The starting design is a 121-residue nanobody (VHH) modelled against the methanogenesis regulatory histidine kinase FilI of Methanothrix harundinacea.

Target sequence: RDRLLSASAAASYSLLVNYDIDQIIIDVLQLLGEAVEADRAYIFENQTVDGEVLMSQRYEWTKGEVEPQINNPVLQSLPYHPDSSTFYEIISRGRPYVGLVKDLPESERAYLAPQGIVSILIVPIFVEDRLWGFIGFDDCHRERFWSNGEISVLQVAAGSIGGAFIR

Starting nanobody: DVQLVESGGGLVQPGGSLRLSCAASGFTFSRYYMGWFRQAPGKEREFIGAISDSGGETNYEVSEKGRFTISRDNSKNTLYLQMNSLRPEDTAVYYCAASKYWTEAWEYDYWGQGTLVTVSS

Structure prediction before any mutation:
Amino acid sequence: RDRLLSASAAASYSLLVNYDIDQIIIDVLQLLGEAVEADRAYIFENQTVDGEVLMSQRYEWTKGEVEPQINNPVLQSLPYHPDSSTFYEIISRGRPYVGLVKDLPESERAYLAPQGIVSILIVPIFVEDRLWGFIGFDDCHRERFWSNGEISVLQVAAGSIGGAFIR
Amino acid sequence: DVQLVESGGGLVQPGGSLRLSCAASGFTFSRYYMGWFRQAPGKEREFIGAISDSGGETNYEVSEKGRFTISRDNSKNTLYLQMNSLRPEDTAVYYCAASKYWTEAWEYDYWGQGTLVTVSS
Repeated sequence: RDRLLSASAAASYSLLVNYDIDQIIIDVLQLLGEAVEADRAYIFENQTVDGEVLMSQRYEWTKGEVEPQINNPVLQSLPYHPDSSTFYEIISRGRPYVGLVKDLPESERAYLAPQGIVSILIVPIFVEDRLWGFIGFDDCHRERFWSNGEISVLQVAAGSIGGAFIR
Repeated sequence: DVQLVESGGGLVQPGGSLRLSCAASGFTFSRYYMGWFRQAPGKEREFIGAISDSGGETNYEVSEKGRFTISRDNSKNTLYLQMNSLRPEDTAVYYCAASKYWTEAWEYDYWGQGTLVTVSS
């Protein structure tokens, strides 16, 4: 995918040379989201409270009239529930979490389906070998297939985002 | 016992066509996403394309688009790969595979033993 490769290269360069992280992240989400033709692109940050890892949505880009989720309180301080869900186990090992919402366990469907998500791709973001959070992409209209070529390019972009957060 | 058995491989001249079949048994075929892969000697196994559980969606690796067509017949528990305009570079063992998930990223649950396609004068 020449368009996605070009978008990932542009995003990585922008993250390297700019220091206004909040605006650059939103621009990067738009660039990547448009290149993969997603309906939403977003970043969640982890925090640890009393030994429990929680995730909170920090950034979002939406295509056109797609319902934004940035102000959805359900997506703030949301536990991973690692004893009843495989999501944390998968992404904490550096692997993408991907598929159709209809095929996912009920623990994930419960908060994904109300957002109108049909297909989802999650790529972990590591900072200094720790799972800092993740970048996600939603398709709200189609049973979209996510190829390894697309995922690999987005894994590189996630690494660049993680590098920017170190600074 | 789950089985995926490929057939239809063989020797074909450049520019020719072959149709591969993959017969499935031991699982509910219509609930699985199916894929085709190939592995040439000395190379990594590569993805050719996939077809959704209903057959309504297909996804092809870009380099193979236009020459290869994936189809399925859920009433016969059979997956097909139609290969046209074959080139010597298409020489490989071809595998069918089944997955519970509509993605290339996760390992497929079941794999066939493969069928050899040789494209040579």

Residues are numbered sequentially along each chain, not by an antibody scheme. The structures and binding effects here are all computed, and only experiments could confirm them.

CDR3 supplies most of the interface. Its Y101 lies against target D103, W102 against L100 and F145, T103 against V98, E104 against F145, S147 and N148, and W106 against I90, Y97 and V98. Elsewhere in the binder, F47, A50 and N59 gather around target F145, Y33 hydrogen-bonds to target D103, and D53 forms a salt bridge with target K102.

Each candidate is compared with the parent sequence, the best design so far.

## Candidate 1: Y33→L/E104→Y

Y33 in CDR1 hydrogen-bonds to target D103, and E104 in CDR3 to target N148. Replacing both is predicted to be damaging, so the parent stays. No reliable pose emerges. Leucine cannot hydrogen-bond through its side chain and tyrosine may crowd position 104, but either mutation could be responsible.

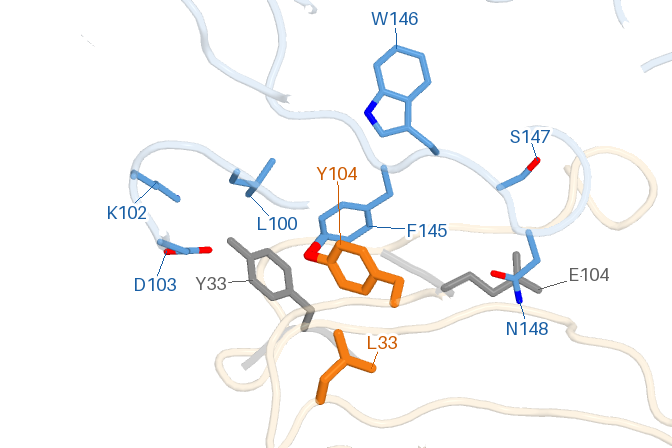
E104→Y and Y33→L, with old side chains in gray, new ones in orange, and target residues including D103, F145 and N148 in blue. Each close-up shows one of several predicted models, with close polar atoms joined by dashes; the text counts only contacts that most of the models share.

## Candidate 2: E104→S/W106→V

Both side chains shrink: E104, beside target F145, S147 and N148, and W106, which covers target I90, Y97 and V98. The pair is predicted to be tolerated, with binding about unchanged, and is not carried forward.

S104 keeps target F145 and adds hydrogen bonding to N148, while V106 reaches only target V98. Among other shifts, binder D53 loses its salt bridge. Gains and losses may cancel.

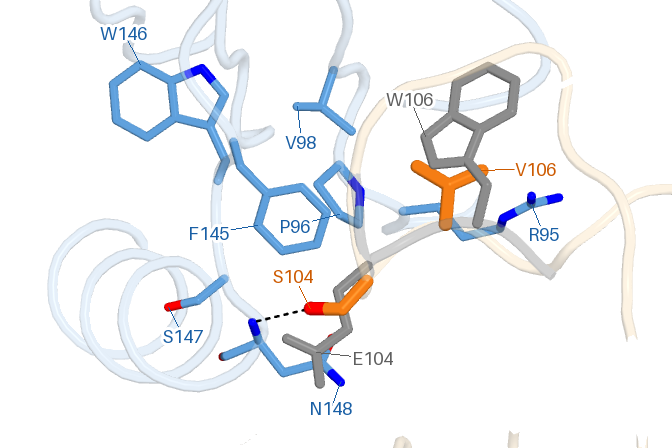
E104→S and W106→V near target V98, F145 and N148.

## Candidate 3: Y33→N/W106→M

These mutations remove the aromatic rings facing target D103 and the target's I90, Y97 and V98 patch. Predicted binding is weaker, and the parent is retained. The binder's placement is uncertain, so lost ring packing is only a possible explanation.

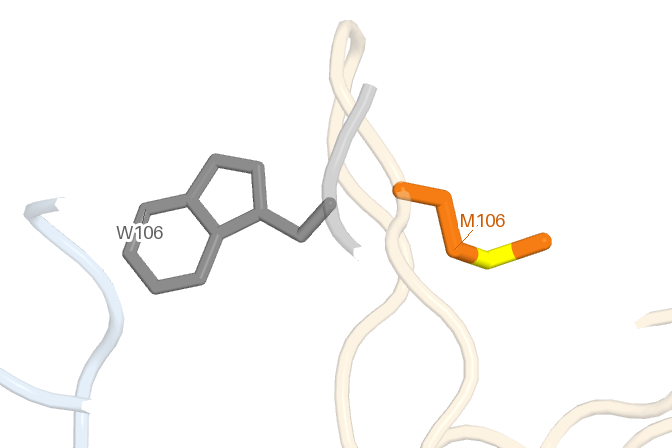
W106→M, with the old binder laid onto the new pose and no target residue near enough to draw.

## Candidate 4: Y33→H/E104→Q

Histidine replaces the tyrosine bonded to target D103, and an amide replaces the carboxylate beside target F145, S147 and N148. The modelled interface improves, and this becomes the parent sequence.

H33 preserves the hydrogen bond to target D103. Q104 still touches target F145 and N148, bonding to the latter through its backbone. Shedding a negative charge may suit this acidic target, although the contacts show no clear gain and neither mutation is tested alone.

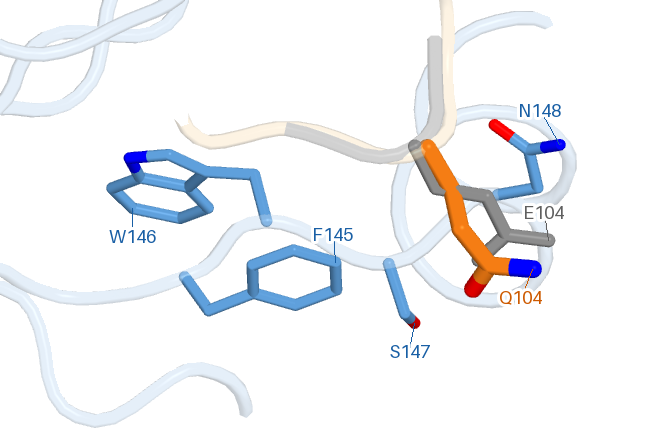
E104→Q beside target F145, W146, S147 and N148.

## Candidate 5: T103→N

T103, in the middle of CDR3, rests against target V98. With asparagine here, the nanobody is predicted to bind much more weakly, and threonine stays. There is no dependable pose to inspect, but threonine's compact, methyl-bearing branch probably fits against valine better than a polar amide does.

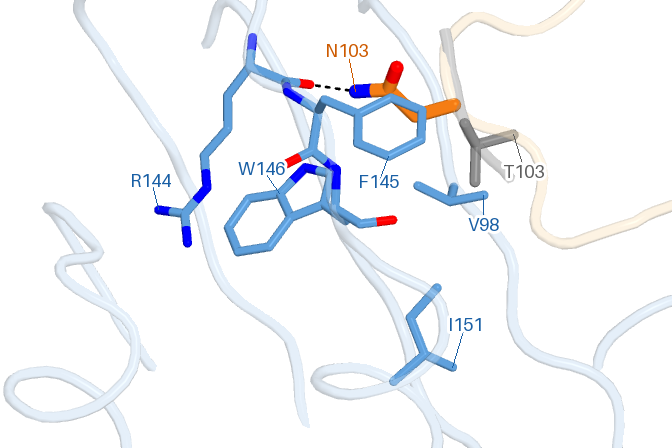
T103→N among target V98, F145, W146 and I151.

## Candidate 6: W102→N

Binder W102 contacts target L100 and F145 and hydrogen-bonds to the backbone of target E143. Its mutation is predicted to be severely damaging and is dropped. The complex is no longer modelled with confidence. Asparagine is probably too short and polar to replace an indole that provides both a broad nonpolar face and a hydrogen-bond donor.

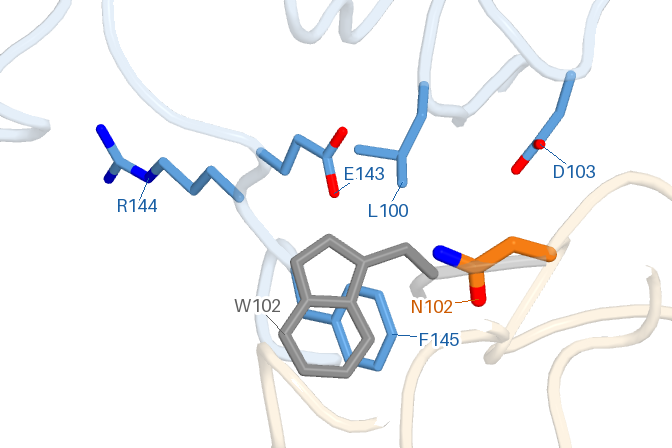
W102→N near target L100, E143 and F145.

## Candidate 7: W106→Y

In the current parent, W106 lies on target Y97 and V98 and hydrogen-bonds to the backbone of target P96. The tyrosine variant is predicted to bind more tightly and becomes the parent sequence.

Y106 gives up target Y97 but stays against V98, and now bonds to the backbone of both P96 and V98. The likely benefit is firmer polar anchoring to the target's main chain from a residue that is still aromatic.

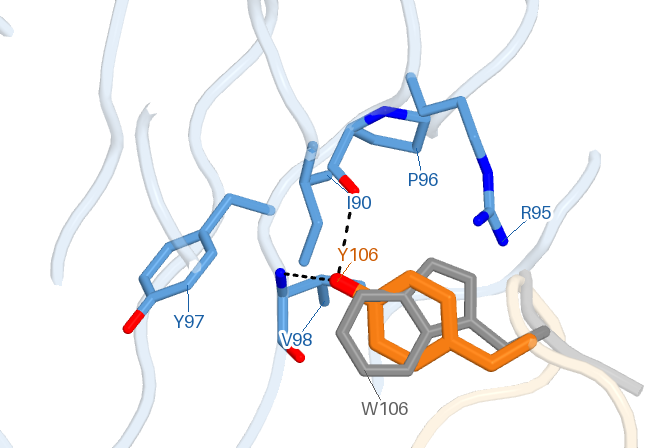
W106→Y beside target P96, Y97 and V98.

## Candidate 8: Y106→K

Lysine replaces the tyrosine that bonds to the target backbone at P96 and V98. The modelled interface deteriorates sharply, so Y106 remains. No convincing pose is found. A flexible lysine probably cannot reproduce the ring's packing and bonding geometry, and its charge may be unwelcome near target R95.

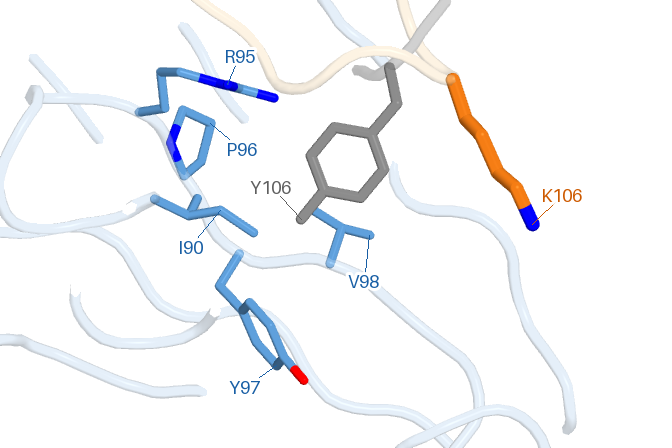
Y106→K near target R95, P96 and V98.

## Candidate 9: K100→R

K100 in CDR3 only grazes target D103, and arginine keeps its positive charge. This candidate is predicted to bind far worse and is set aside. Its pose is unreliable, and the parent's contacts do not explain the loss. Even a conservative mutation at the edge of an interface can matter greatly.

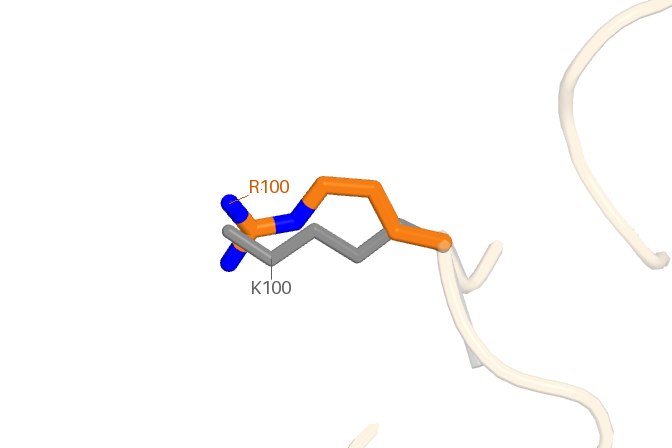
K100→R, with the old binder overlaid on the new pose and no target residue within drawing range.

## Candidate 10: E57→S/N59→Y/A105→Y

In CDR2, E57 touches target E143 and N59 touches target F145. In CDR3, A105 bonds through its backbone to target N148. Together, the mutations are predicted to be highly advantageous, and all enter the parent sequence.

S57 hydrogen-bonds to target E143, Y59 spans target F145 and S147, and Y105 trades the backbone bond for contact with target P96 and I151. Relief of repulsion between glutamates and added aromatic packing are both plausible reasons, though their shares cannot be separated.

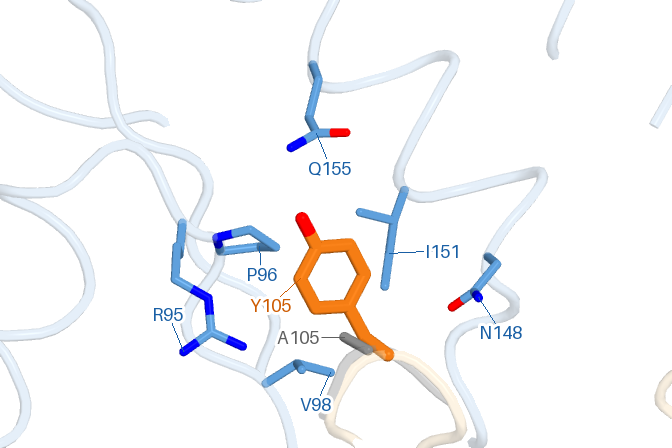
A105→Y among target P96, N148, I151 and Q155.

## Candidate 11: K100→Y/W102→K/Q104→H

Within CDR3, K100 brushes target D103, W102 covers target L100, E143 and F145, and Q104 meets target F145 and N148. Predicted binding is much weaker, leaving the parent unchanged. The new contacts are uncertain. Losing W102 may be enough, as candidate 6 suggests, but the other mutations could contribute.

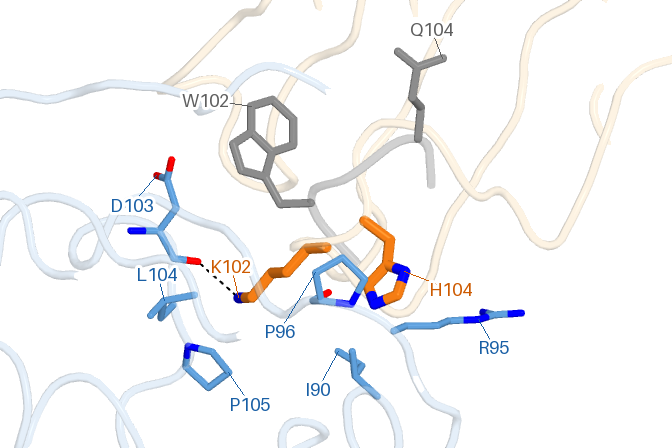
W102→K and Q104→H, with the old binder laid onto the new pose, near target I90, R95, D103 and L104.

## Candidate 12: S57→E/Y101→E/Y105→A

S57 bonds to target E143, Y101 leans on target D103, and Y105 meets target P96 and I151. With all three replaced, the nanobody is predicted to bind far more weakly, and the parent stands. Although no trustworthy pose results, the glutamates would plausibly face acidic target residues, while alanine would forfeit the ring's packing.

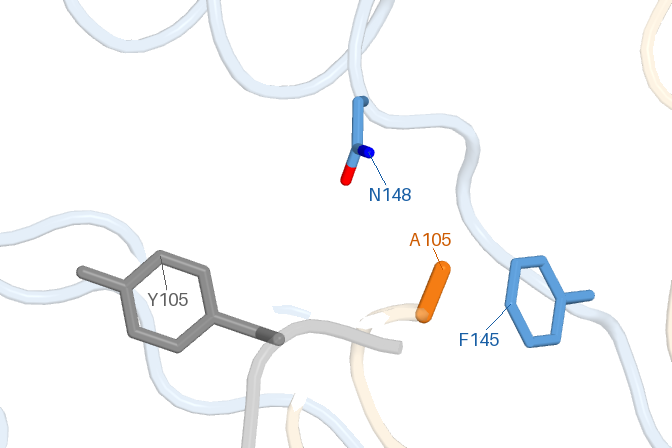
Y105→A near target F145 and N148, with the old binder superposed on the new pose.

## Candidate 13: S57→E/W102→K/Y105→A

The same reversions at binder positions 57 and 105, which face target E143 and the P96 and I151 patch, now accompany replacement of the tryptophan on target L100 and F145. The combination is predicted to be very damaging and is discarded. The binding geometry is unresolved, but lost aromatic packing and renewed repulsion from target E143 are reasonable suspects.

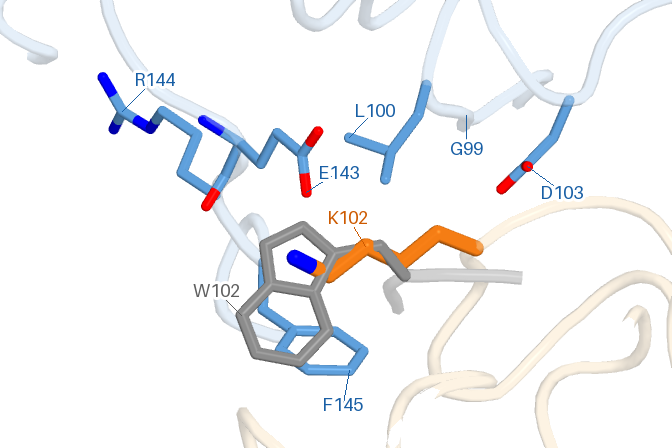
W102→K beside target L100, E143 and F145.

## Candidate 14: S57→R/W102→N

Binder S57 and W102 both hydrogen-bond to target E143, and W102 also covers target L100 and F145. The modelled interface deteriorates greatly, so the parent is kept. Arginine could in principle pair with target E143, but no credible pose supports this. Any benefit is probably outweighed by W102→N, already predicted to be damaging alone.

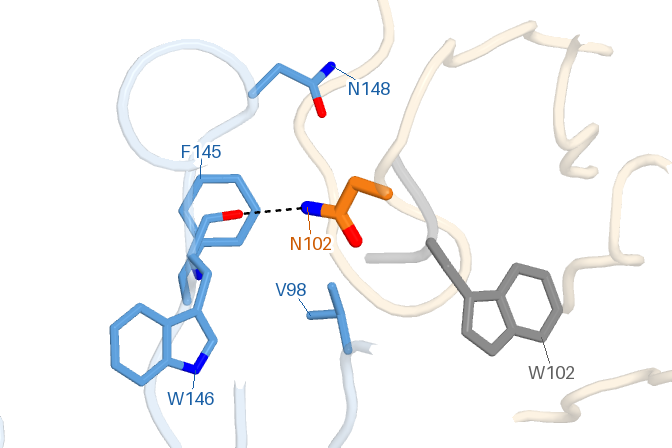
W102→N near target V98, F145, W146 and N148, with the old binder overlaid on the new pose.

## Candidate 15: S57→Y/T103→M/Y106→I

S57 bonds to target E143, T103 touches target V98, and Y106 lies against target R95 and V98 while bonding to the nearby backbone. This candidate is predicted to bind much worse and is not adopted. Its placement is doubtful. Larger residues may crowd positions 57 and 103, and isoleucine lacks tyrosine's hydroxyl, but no single cause is isolated.

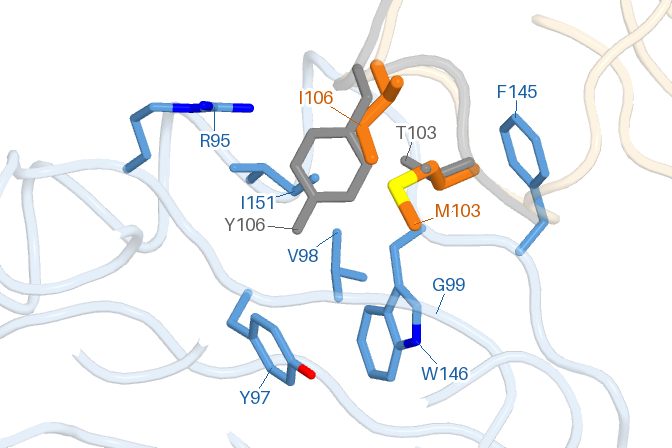
T103→M and Y106→I among target R95, V98, F145 and W146.

## The final design and what the target favors

The best design overall is candidate 10, carrying Y33→H/E57→S/N59→Y/E104→Q/A105→Y/W106→Y. It is predicted to bind far better than the start, with a confidently modelled interface.

Final sequence: DVQLVESGGGLVQPGGSLRLSCAASGFTFSRYHMGWFRQAPGKEREFIGAISDSGGSTYYEVSEKGRFTISRDNSKNTLYLQMNSLRPEDTAVYYCAASKYWTQYYEYDYWGQGTLVTVSS

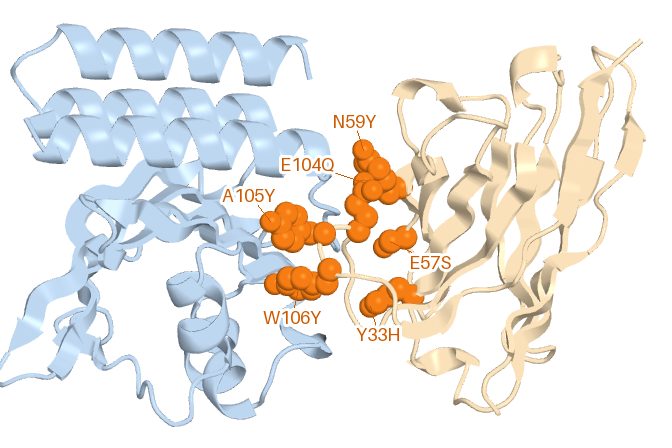
The whole final complex, with the target pale blue, the binder pale orange, and side chains that differ from the start as orange spheres.

The predictions favor an aromatic-rich CDR3 spread over the target's nonpolar V98, L100 and F145. Single mutations give the clearest evidence: binder position 102 favors tryptophan's large, hydrogen-bonding ring system, 103 a compact threonine, and 106 a tyrosine that reaches the target backbone. Lysine is preferred to arginine at 100, for reasons the contacts do not reveal.

Evidence from combined mutations supports tyrosines at binder positions 59 and 105 to extend the packing, a neutral glutamine at 104, and hydrogen-bond partners at 33 and 57 for target D103 and E143. The predictions argue against asparagine at 102 or 103, against lysine at 106 and probably 102, and, less directly, against acidic side chains at 57 and 101, where they would face the target's own carboxylates.